Designing a minibinder against a PLAT domain

The site on this PLAT domain-containing protein from Boreoeutheria poses a mixed chemical problem. It consists mostly of loops, where large aromatic side chains lie beside aspartates, an arginine and exposed backbone. A binder has to cover the nonpolar surfaces while giving partners to the polar groups that it takes away from water. All structures and binding outcomes here are computed from models of the complex, not measured.

Target sequence: MPSYTVTVATGSQWFAGTDDYIYLSLVGSAGCSEKHLLDKPFYNDFERGAVDSYDVTVDEELGDIHLVKIEKRKYWLHDDWYLKYITLKTPSGDYVEFPCYRWITGEGEIVLRDGRVEPWLPLEYRCQMPQGFTPRYPV

Starting binder, 72 residues: NENEKEKIKFKFMLKLMAELAEFFKDIKKNGFSDDDIEDLKRFFKKLAAMKLSSKQRKIVTNFLKKLIKLLQ

The two are predicted to dock like this:
């Protein structure tokens, strides 16, 4: 079962952090992962200026990871979050960066692209792309 | 259940107030800038989302008054 180290960088601006639930899924050339809640016990995830790392184990080989999906769901209140970037350490030890550099407002899902590739998304992905997806870097 | 929701809300309120205090301390040390207006808007947006009780609003208001006095 492949394991990724997911690192999430929250902005250093005042009030950048969030207490909302943050879910992650990976979109690869060979498959998509299920949603994973990014949560550490006894820890304040996604505080202002934090760089938080999570181990994510997926059920099957995903191939090369092209997209990261982030879903923010309200825990108690509408809690905007400034996301700088997400990095993955792949099972082979490679590092891939997915830049964001914007406020994530409300509830919903966003899709982040690998910062090294063209803004185009290959049409041959095995999983469905979100409605209204527009790849950007940074927006 | 209702009591648990109030405890969670109060905990988030206190956390937000602690960051506001750090924000005011930074203004006092480094001076006021245009970026501070946008940061204050962000604070009030989060505060408004909590739908605080009148008791909780008084706590926040009194705390804010004390922080404003630190800038004078």

The binder meets the site with two helices. Helix 1 runs from target Y75 and W76 past D19 to W14 and R48, helix 2 lies along target L77 to D80, and both touch target F15. Each variant is made from and compared with the working design, the best so far, which at first is the starting binder.

The first variant is K15D/D39E. Binder K15, in helix 1, forms a salt bridge with target D19, while binder D39, in helix 2, rests against target W14 and F15. The pair is computed to be strongly unfavorable. The new aspartate puts a negative charge near target D19, and the glutamate touches only W14. Turning an attraction into a repulsion is the likeliest cause, although either substitution could contribute.

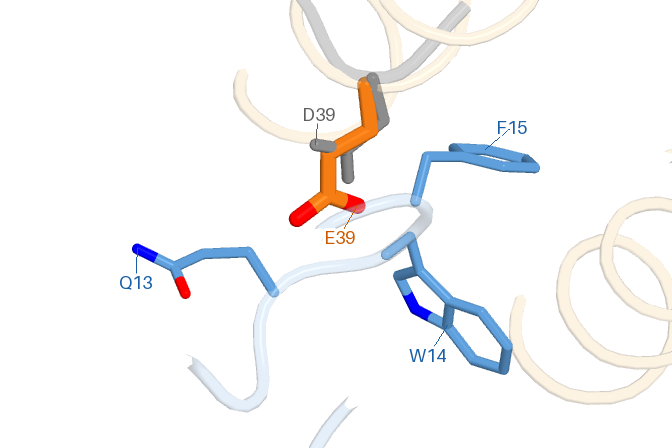
D39E beside target Q13, W14 and F15, with the old side chain in gray, the new one in orange and target residues in blue. Each close-up shows one of several predicted models, with close polar atoms joined by dashes; the text goes by what most predictions agree on, which may be fewer bonds.

F23D/A49P changes a helix 1 phenylalanine that lies against target W14 and F15 and a helix 2 alanine that touches target H78. This variant is far less likely to bind, by the model, which finds no reliable placement for it. Aspartate is probably a poor partner for two aromatic rings, and proline, lacking a backbone amide hydrogen, may distort helix 2.

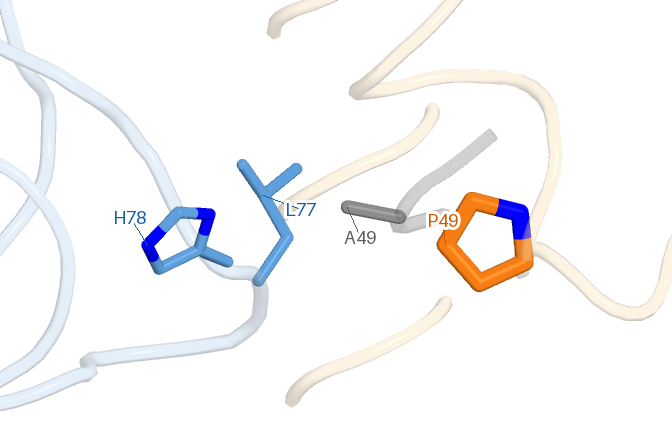
A49P near target L77 and H78, with the variant superimposed on the working design's pose.

E22R/F23R alters neighbors in helix 1. Binder E22 contacts target W14 and pairs with target R48, and binder F23 covers target W14 and F15. The result is expected to be a much weaker binder, and its position on the target is uncertain. An arginine at 22 would plausibly repel target R48, while one at 23 brings charge into a nonpolar contact.

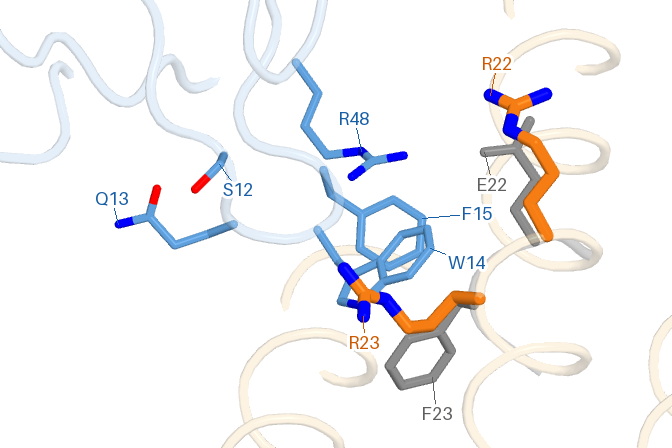
E22R/F23R near target W14, F15 and R48, with the variant overlaid on the working design's pose.

L16F/E19R acts on the middle of helix 1. Binder L16 touches target F15, and binder E19 lies against target W14 and F15, hydrogen bonds to the F15 backbone and forms a salt bridge with target R48. The change is computed to be highly unfavorable, leaving no dependable complex. Arginine presumably cannot replace the glutamate's polar interactions, and the larger phenylalanine may crowd target F15.

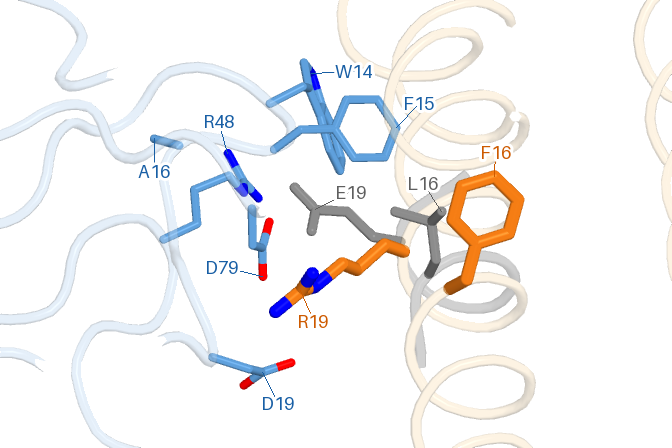
L16F/E19R with target W14, F15, D19 and R48.

R42M/F43L falls in helix 2, where both original residues contact target F15. Binder R42 also reaches target W103 and pairs with target D80. This variant is expected to be a weaker binder. Methionine keeps all three of the arginine's neighbors but cannot form the salt bridge, and leucine still meets F15. Elsewhere, binder K15 gains packing against target D19, and binder A49 leaves target H78. The lost charge pair may explain the decline, as may the smaller side chain at 43.

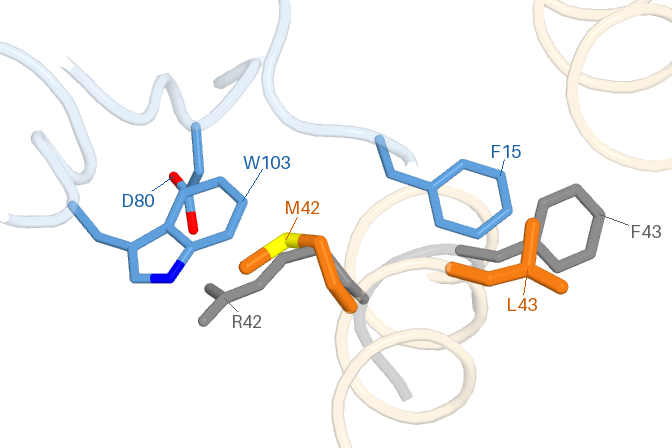
R42M/F43L among target F15, D80 and W103.

L16E/K45Q replaces the binder leucine beside target F15 and a helix 2 lysine that lies against target D80 in a salt bridge. By the model, the variant is much less likely to bind, and no clear binding mode emerges. Burying a carboxylate against a phenyl ring is probably costly. Glutamine also gives up a charge pair, but this variant cannot separate the two effects.

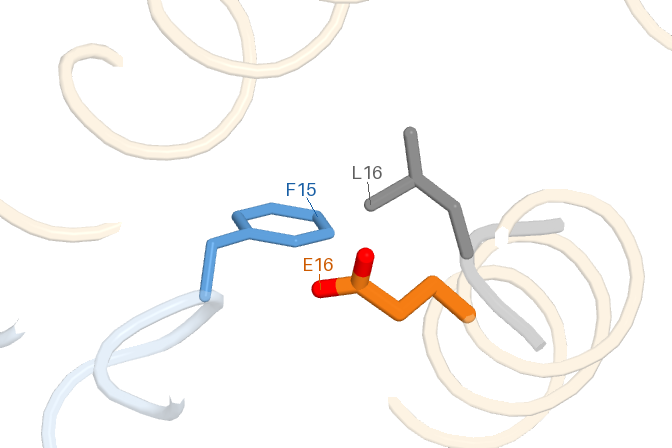
L16E beside target F15, with the variant placed in the working design's pose.

F23A/K46R involves the binder ring over target W14 and F15 and a helix 2 lysine. Binder K46 hydrogen bonds to the backbone of target F15, G17 and D80, rests on F15 and forms a salt bridge with target D79. The combination is computed to be very unfavorable, with no trustworthy pose. Alanine likely leaves the aromatics poorly covered, and arginine's broad, flat end may not fit where a compact ammonium group sits among backbone carbonyls.

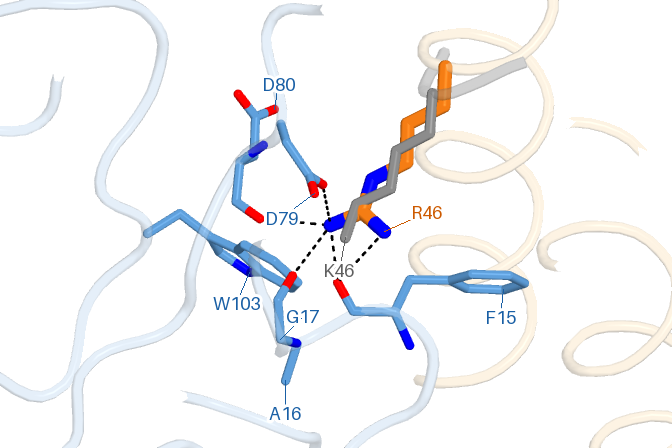
K46R with target F15, G17, D79 and D80.

L16G/E22D shortens two helix 1 side chains, the leucine touching target F15 and the glutamate that meets target W14 and R48. A far weaker binder is expected, and the model cannot settle on an arrangement. Glycine removes a nonpolar contact and tends to loosen helices. Aspartate preserves the charge but might fall short of target R48.

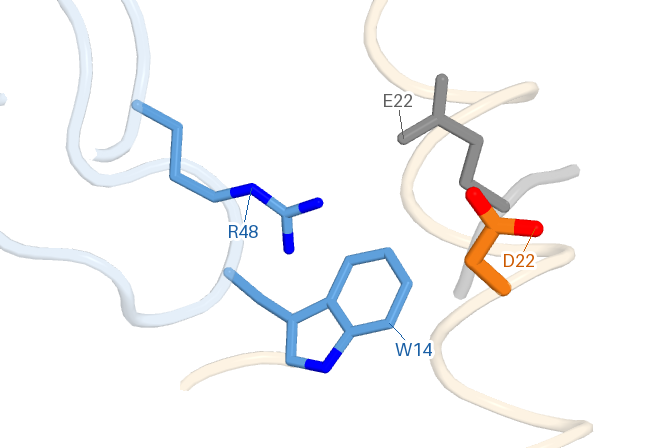
E22D next to target W14 and R48.

L16I/E22W revisits the same binder positions, with their contacts to target F15 and to target W14 and R48. The substitutions are computed to be strongly unfavorable, and the complex is too uncertain to assign new contacts. Tryptophan cannot keep the salt bridge and may be too bulky. Isoleucine, though nonpolar, branches close to the backbone and could fit differently from leucine.

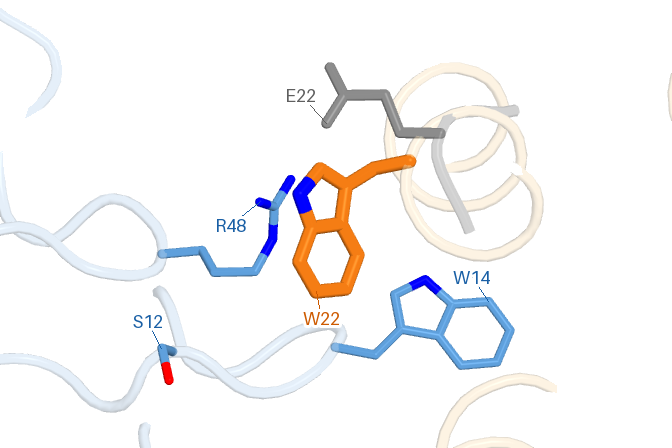
E22W with target S12, W14 and R48.

F12L/K46L puts a leucine in each helix. Binder F12 contacts target D19, Y75, W76 and L77, while binder K46 holds the backbone hydrogen bonds and the salt bridge to target D79. This variant is far less likely to bind, by the model, and has no convincing placement. A leucine side chain can make none of the lysine's polar interactions, so K46L is the more natural suspect.

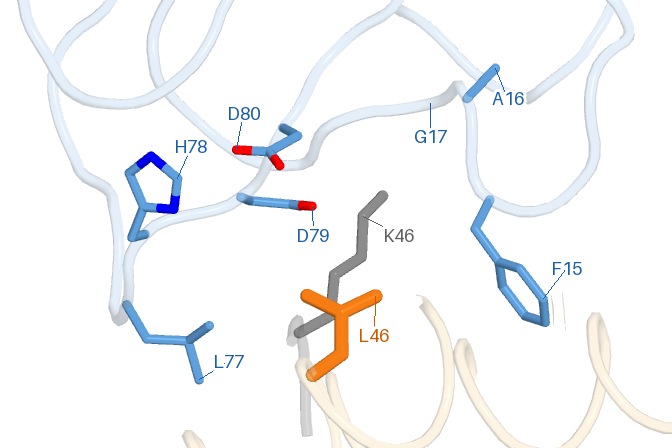
K46L amid target F15, G17, L77, D79 and D80.

K9L/E19S changes a helix 1 lysine lying against target W76 and the glutamate that engages target W14, F15 and R48. It is expected to be a much weaker binder. The leucine makes no lasting contact with the target, and the serine only touches F15, without the backbone hydrogen bond or the salt bridge. Serine seems too short, as well as uncharged, though the lost W76 contact may also matter.

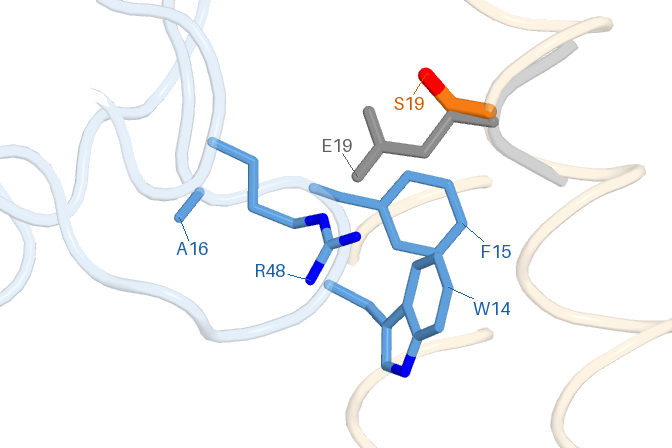
E19S near target W14, F15, A16 and R48.

E19L/A49S replaces that same binder glutamate along with the alanine beside target H78. The pair is computed to be highly unfavorable. Leucine still lies against target W14 and F15, and serine touches target L77 and H78 and hydrogen bonds to the H78 backbone. However, the glutamate's polar interactions are gone, as is the salt bridge from binder R42 to target D80. This suggests that nonpolar contact alone is not enough at binder position 19.

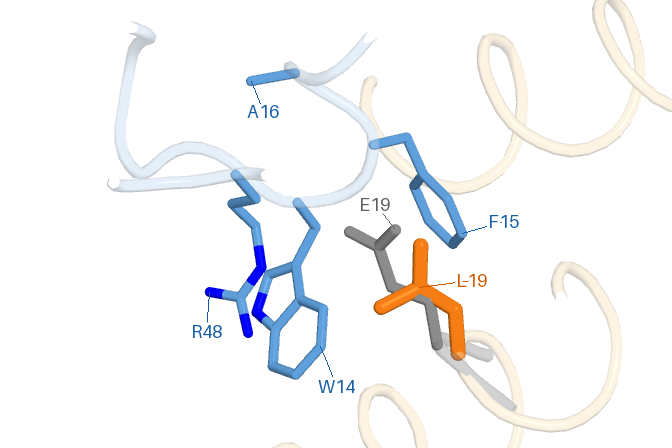
E19L with target W14, F15, A16 and R48.

F12A/K15E alters two binder residues that meet target D19: the phenylalanine that also touches target Y75, W76 and L77, and the lysine that supplies the salt bridge. The variant is less likely to bind, by the model. Alanine reaches only W76, glutamate sets a like charge near D19, and binder A49 loses target H78. Repulsion is a plausible cause, as with K15D, but the contacts do not explain why this decline is smaller.

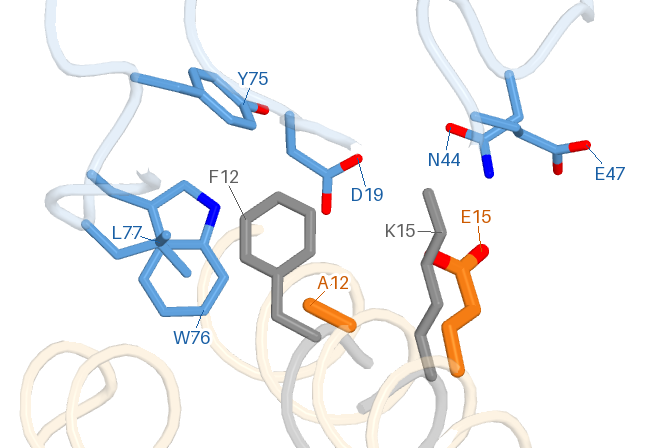
F12A/K15E with target D19, Y75, W76 and L77.

F12L/D36H changes that phenylalanine again, together with a helix 2 aspartate that has no consistent target contact. This variant is expected to be a stronger binder and becomes the working design. Leucine touches target D19 and W76 but not Y75 or L77, and the histidine makes no steady contact either. The contacts do not account for the gain, and neither substitution can take sole credit. Leucine is evidently acceptable at 12, which strengthens the case against K46L in the earlier pairing.

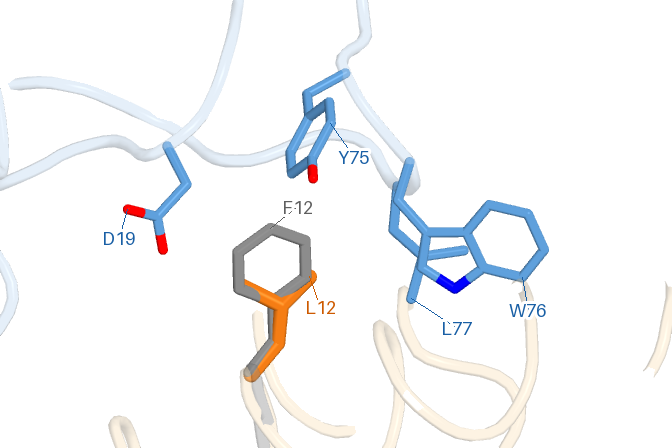
F12L beside target D19, Y75, W76 and L77.

K5E/F23M, made on that new background, replaces a helix 1 lysine resting on target W76 and the phenylalanine over target W14 and F15. It is computed to be favorable, and both substitutions join the working design. Each new side chain keeps its predecessor's partners. Packing is also gained between target F15 and binder L20 and R42, and between target D80 and binder K46. Unlike aspartate, arginine or alanine, methionine is both sizable and nonpolar, and its flexibility may let the helices settle around F15. K5E could equally contribute.

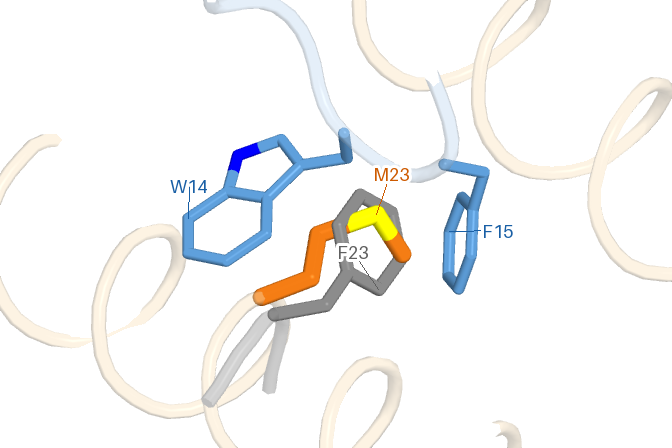
F23M against target W14 and F15.

K11R/K45S changes a helix 1 lysine with no regular target contact and the helix 2 lysine paired with target D80. The variant is about as likely to bind as the working design, by the model, and is not carried forward. Arginine only grazes target Y75, and serine has little contact with D80. The K45 salt bridge appears dispensable, unless K11R offsets its loss, which points to L16E as the larger problem in L16E/K45Q.

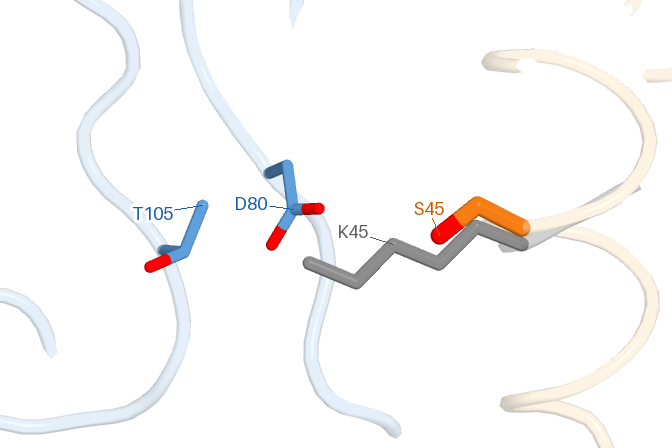
K45S near target D80 and T105.

The best design overall carries K5E/F12L/F23M/D36H. It is expected to be a stronger binder than the starting design, and its interface is modeled with confidence.

Final sequence: NENEEEKIKFKLMLKLMAELAEMFKDIKKNGFSDDHIEDLKRFFKKLAAMKLSSKQRKIVTNFLKKLIKLLQ

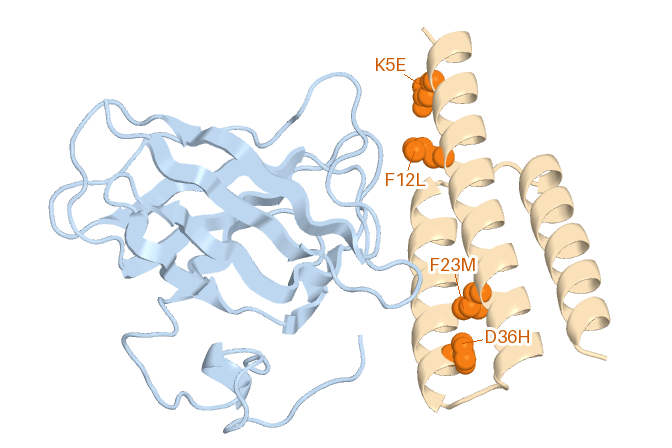
The whole final complex, with the target in pale blue, the binder in pale orange and the side chains that differ from the start as orange spheres.

The predictions favor a binder that surrounds target W14 and F15 with nonpolar surface and meets the nearby polar groups precisely. Because every variant has two substitutions, the preferences of single positions remain inferences. Binder L16, L20, M23 and F43 gather around target F15, while binder M23, D26 and D39 help cover target W14. Leucine is the best supported choice at binder position 16, and position 23 suits a substantial nonpolar side chain such as methionine or phenylalanine.

Around that patch, the models favor binder glutamates at 19 and 22 facing target R48, with E19 also bonding to the target backbone. They favor positive charges facing the target's aspartates: binder K15 for target D19, binder R42 for target D80, and binder K46 for target D79 and the adjacent backbone. There is more freedom at binder positions 5, 11, 12, 36 and 45. The changes to avoid, on these predictions, are like charges opposite target D19 or R48, charged or very small residues at binder 16 and 23, glycine or proline within the contacting helices, and replacement of binder E19 or K46, even when K46 keeps its charge as arginine.